# Nanobody recognition of ribosomal protein bS20

The target was bS20, a protein of the small ribosomal subunit, from a bacterium of the PVC group. Its site was a largely helical surface that included the C-terminal end of the chain.

Target sequence: MPTSNSAKKRLRTSLKRRAMNRAGKSRLKTSEAHLDDAIKSGNRDGVTSALSRCFSDLDKAAKKGTIHPNKADRKKSRLAARVARLVK

Starting nanobody: EVQLQASGGGLVQAGGSLRLSCAASGSPAVDLEYAWYRQSPGKERELVAKSFKSKTEIADSVKGRFTISNDAAKNTVDLQMNSLKPEDTAVYYCNARLIIRFGGGTIRADVWGQGTQVTVSS

Predicted complex (target, then binder):
Amino acid sequence: MPTSNSAKKRLRTSLKRRAMNRAGKSRLKTSEAHLDDAIKSGNRDGVTSALSRCFSDLDKAAKKGTIHPNKADRKKSRLAARVARLVK
Amino acid sequence: EVQLQASGGGLVQAGGSLRLSCAASGSPAVDLEYAWYRQSPGKERELVAKSFKSKTEIADSVKGRFTISNDAAKNTVDLQMNSLKPEDTAVYYCNARLIIRFGGGTIRADVWGQGTQVTVSS
């Protein structure tokens, strides 16, 4: 348990950051699910639009500290490769 | 799995015109860059024209004589060739390319069609 005003402030800040990170990770899961659906069915927005949303959400997550920028770049590369396989 | 079928080649006299057509099938709902290349005997394959969305690029050697256009209804990319010269004699190939750019790099995938012969006689 925190025992000082400094420790209490650090706890409050940590809890707020955890909530933001959960929300950001949920957005990443949602946009990737939309990409999966577009790949399987060719939905109304198409694969290009769904991939662009994934990239945007990954960039936002990296900017907010939800994920490391290097992890965001690796994920973008993997998603891009997945879409590229649709051509070949 | 994208497949490309080129057609419209043939024999034509100098000064004549031909229209090549590249039919795309199996395309996913992605934006592709389409291009026409040609290869003359004894030379390397060269870019003739390319198209991506509303943007086009035409090689200097054919600028003013050739145009590239998309027909979304037919799912084709056409090369209109006017004022043909014997130097235009070549096998013409169409190409579709997916280019995905992101902060960490670029990924490319290419598909090529079979060639179609264009012969321009003197």

All structures and changes in binding were computational predictions, unconfirmed by experiment. Residues were numbered sequentially along each chain, without an antibody numbering scheme. Each mutant was built on, and compared with, the best design so far, called the baseline.

## CDR3 and the helical face

Initially, the nanobody's CDR3 made most of the contacts through nonpolar side chains. In addition, V30 in CDR1 met target V47, and framework V2 formed a backbone hydrogen bond with target V87.

The first mutant, with I100T, A109E and V111S in CDR3, ranked far worse. I100 had rested against target L51, F55, A80 and V83, A109 against A84 and V87, and V111 against V87. No dependable binding mode remained, plausibly because polar groups suited these nonpolar surfaces poorly.

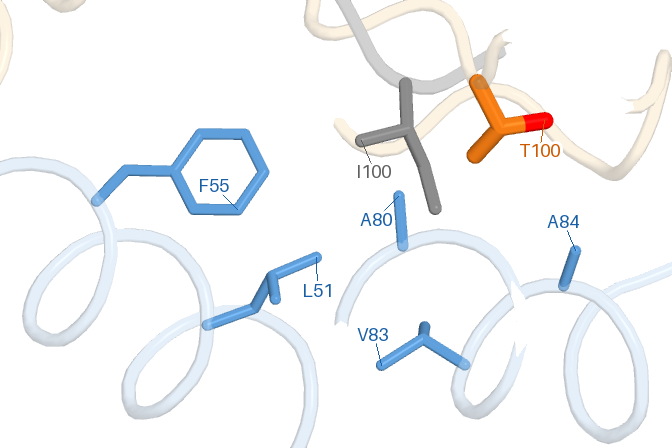
I100T beside target L51, F55, A80, V83 and A84, with the old side chain gray, the new one orange and target residues blue. Only one of the repeated predictions is pictured each time, with dashes for its possible hydrogen bonds; a bond that most other predictions lack is treated as absent in the text.

Combining I100M, R101F and A109K also ranked far worse, leaving the nanobody's placement uncertain. R101 had only grazed target F55. Flexible methionine may have fitted that patch less snugly than isoleucine, and lysine brought a charge toward target A84 and V87, but their effects could not be separated.

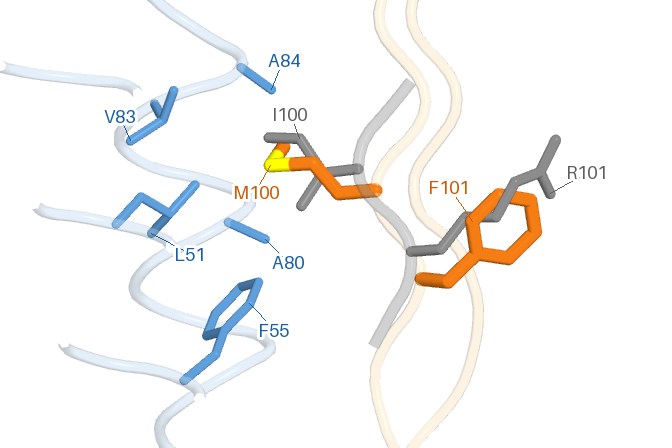
I100M and R101F with target L51, F55, A80, V83 and A84.

I100L with G103P ranked far worse too, with no reliable pose. Leucine retained the hydrophobicity of I100 but moved its branch point, while proline restricted a glycine that had brushed target K76. Loop shape may therefore have mattered in this setting.

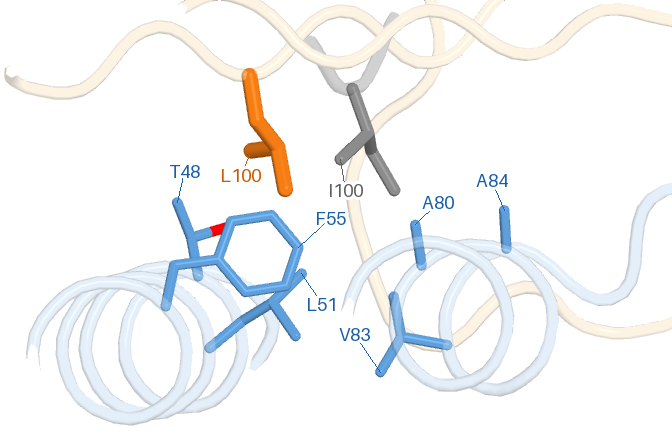
I100L among target T48, L51, F55, A80, V83 and A84.

A far worse ranking followed A109E and D110Y, and the nanobody shifted. Position 109 exchanged target A84 and V87 for A80, while Y110 found no stable partner where aspartate had skimmed target K88. Binder P28 and A29 gained contacts, including a backbone hydrogen bond from A29 to target V83, but V2 lost its hold on V87 and L98 left V83. The gains apparently did not compensate.

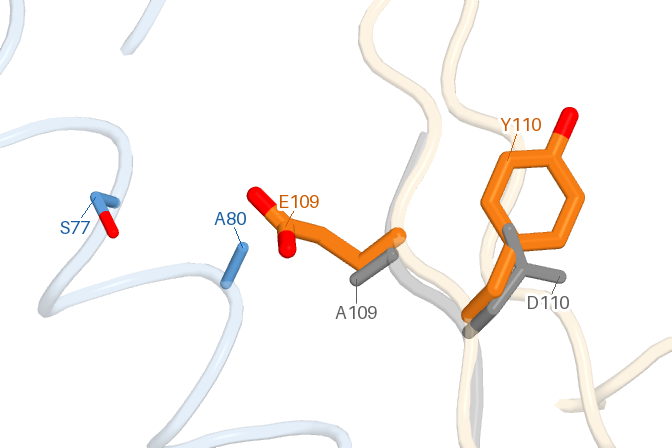
A109E and D110Y near target S77 and A80, with the old binder laid onto the new pose.

The CDR3 pair R101F and G104L ranked far worse and could not be placed with confidence. The original residues had made only glancing contact with target F55 and D73, respectively, so lost contacts explained little.

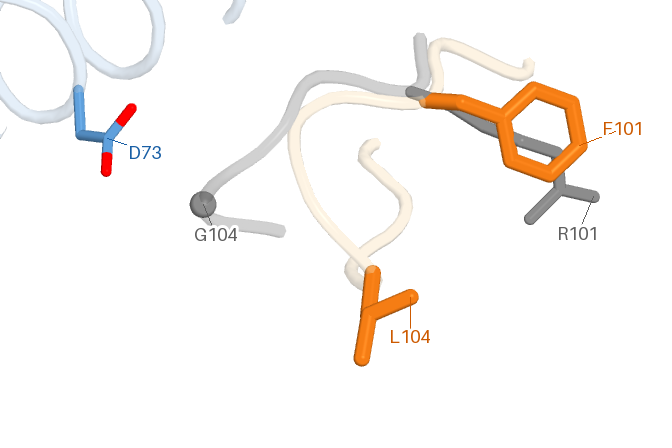
R101F and G104L with target D73, the mutant overlaid on the baseline pose.

## CDR1 and the flanks of CDR3

A29L in CDR1 together with L98Y in CDR3 ranked far worse, without a well-defined complex. A29 had lain at the edge of target V47 and T48, whereas L98 had nestled against V83, A84 and V87. Tyrosine's ring and hydroxyl may have been hard to accommodate there.

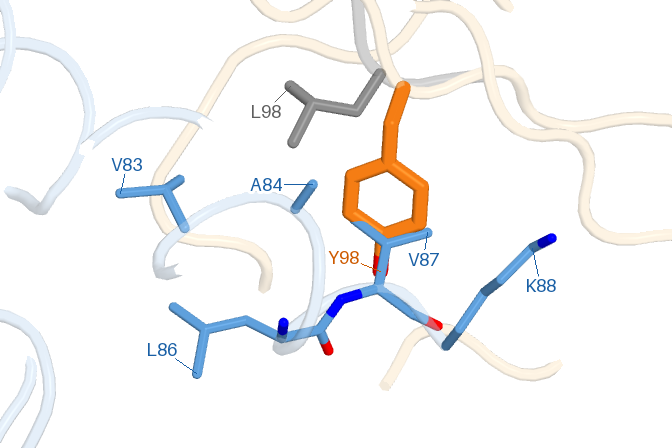
L98Y beside target V83, A84, L86, V87 and K88, the mutant overlaid on the baseline pose.

Paired with D110T, L98Y again ranked far worse and gave no trustworthy pose. D110 had only a marginal contact with target K88 to lose. Suspicion thus fell on the shared tyrosine, although it was never tested alone.

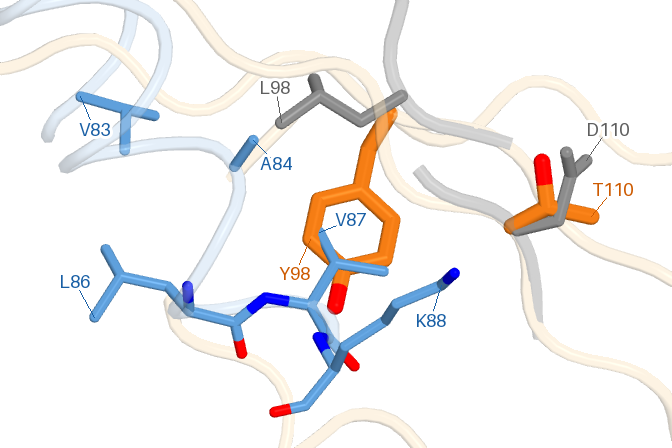
L98Y and D110T with target V83, A84, L86, V87 and K88, the mutant overlaid on the baseline pose.

The CDR1 substitutions A29G and L32T ranked far worse, and the binding mode became uncertain. A29 had lightly met target V47 and T48, and L32 had grazed V87. Such slight contacts did not account for the result, though glycine may have loosened the loop.

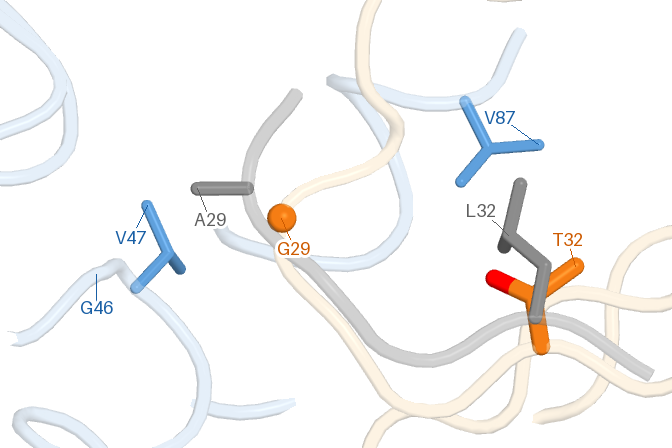
A29G and L32T with target G46, V47 and V87, the mutant overlaid on the baseline pose.

G104H with D110W ranked far worse, again without a settled placement. Both introduced rings at CDR3 positions that had scarcely reached target D73 and K88. The contacts offered no clear explanation.

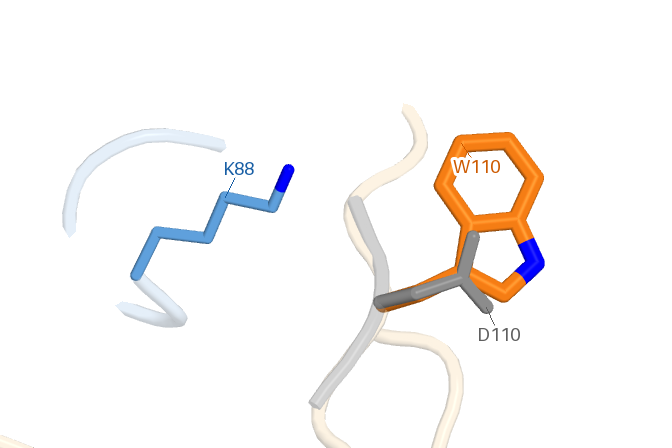
D110W near target K88, the mutant overlaid on the baseline pose.

The combination of A29I, V30S and I100L ranked better and became the baseline. The pose shifted, and I29 lay against target G42, R44 and L86, where alanine had merely brushed V47 and T48. S30 gave up valine's contact with target V47 and formed a backbone hydrogen bond with G42. Position 100 left the L51 and F55 patch for target R44, which binder D31 and F52 also joined. Binder F102 gained L51 and lost K76, while L98 left V83 and A84.

Arginine's long aliphatic stem and flat guanidinium group can support nonpolar neighbours, which may explain why this cluster was favorable. No substitution could be credited alone, and I100L had already appeared in a far worse mutant.

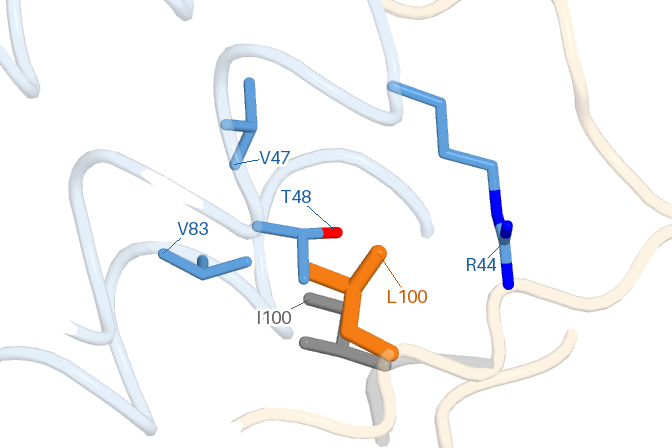
I100L with target R44, V47, T48 and V83, the old binder laid onto the new pose.

## CDR2 and the CDR3 tip

On this baseline, P28G, F52L and L98K ranked far worse, with no dependable pose. In the nanobody, P28 had contacted target L86, F52 in CDR2 had leaned on R44, and L98 had spanned R44 and V87. The substitutions trimmed contacting surface and brought a positive charge toward the arginine, either of which could have hurt.

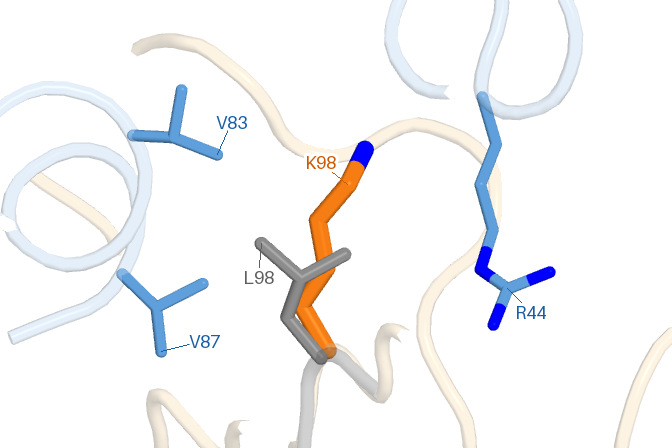
L98K with target R44, V83 and V87, the mutant overlaid on the baseline pose.

K53R in CDR2 with I107V in CDR3 also ranked far worse and left the complex poorly defined. K53 had formed a salt bridge with target D45 while lying near the like-charged R44, a balance that bulkier arginine may have upset. I107 had covered target L51, A80, V83 and A84.

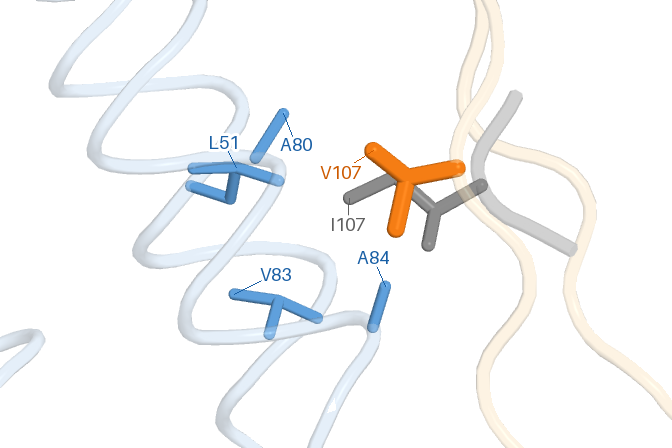
I107V beside target L51, A80, V83 and A84.

G103P with I107V ranked better, and both substitutions were carried forward. The smaller V107 kept target A80 and A84 but released L51 and V83. P103 only brushed target S52, losing glycine's backbone hydrogen bond, while binder L100 gained T48.

Proline may have stiffened the loop in a shape suited to the shifted pose, an advantage not seen when it accompanied I100L on the starting design. Since valine was tolerated here, K53R became the likelier culprit in the preceding mutant, unless valine needed the proline.

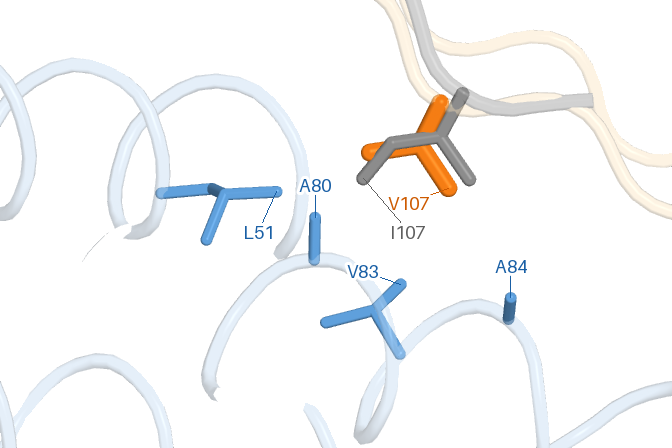
I107V with target L51, A80, V83 and A84.

## The target's C-terminus and the nonpolar core

P28L with A109G ranked worse. L28 found no lasting partner in place of proline's contact with target L86. G109 only skimmed target A84 and V87, whereas alanine had sat against both and K88. Binder I29 also lost L86, E1 lost K88, and D31 approached the like-charged target D45. The hold on the helix end appeared to have loosened.

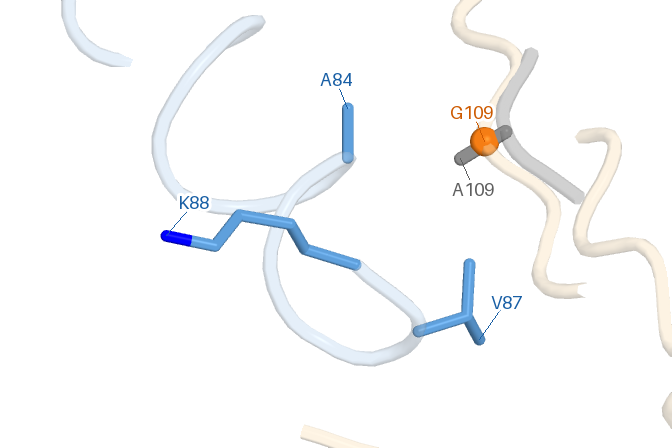
A109G beside target A84, V87 and K88.

Enlarging CDR3 side chains through L98F, L100F and F102W ranked far worse, with no credible placement. L98 had met target R44 and V87, L100 had met R44 and T48, and F102 had spread over T48, L51, S52 and F55. Together, the larger aromatics probably overcrowded this surface.

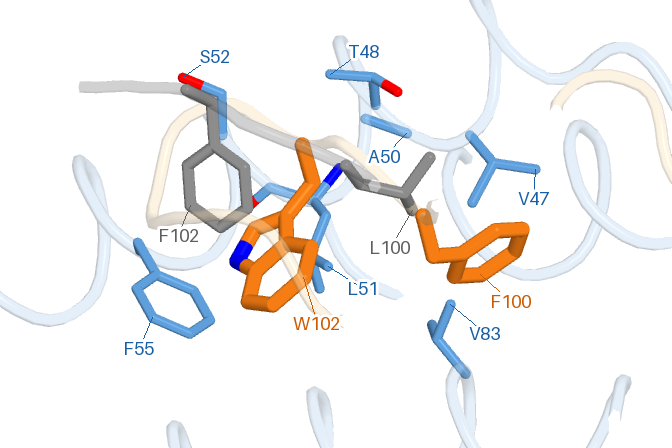
L100F and F102W with target V47, T48, A50, L51, S52, F55 and V83, the mutant overlaid on the baseline pose.

L98R with R101V likewise ranked far worse and yielded no reliable pose. Binder R101 had hardly reached target T48, but L98 had lain against R44 and V87. As with lysine, a positive charge at position 98 may have been repelled by the target's arginine.

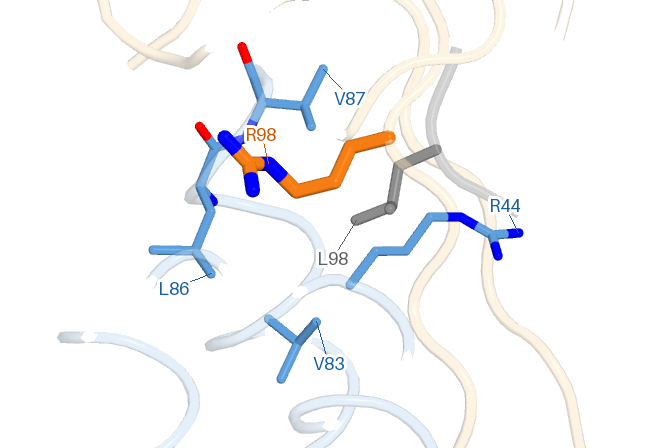
L98R with target R44, V83, L86 and V87, the mutant overlaid on the baseline pose.

## What the target favored

The best design carried A29I, V30S, I100L, G103P and I107V. It ranked far better than the start, and its interface was predicted with confidence.

Final nanobody: EVQLQASGGGLVQAGGSLRLSCAASGSPISDLEYAWYRQSPGKERELVAKSFKSKTEIADSVKGRFTISNDAAKNTVDLQMNSLKPEDTAVYYCNARLILRFPGGTVRADVWGQGTQVTVSS

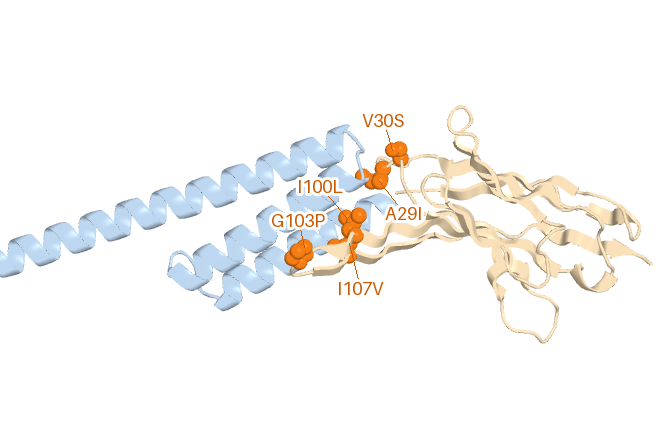
The final complex, with the target pale blue, the binder pale orange and side chains differing from the start as orange spheres.

The predictions favored surrounding target R44 with aliphatic residues at binder positions 29, 98 and 100, joined by aromatic F52 and by D31. Binder F102 covered the target patch around L51 and F55, while compact, nonpolar V107, A109 and V111 followed the helix from A80 to V87, and P28 met L86. Polar anchoring came from the backbones of binder V2, S30 and I99, bonded to target V87, G42 and R44, respectively, and from binder K53 paired with target D45.

The predictions disfavored mutants with charged or aromatic residues at binder position 98, charge or glycine at 109, arginine at 53, or several enlarged CDR3 side chains at once. Because substitutions always came in combination, these preferences remained inferences, and L100 and P103 were favored only in the shifted pose.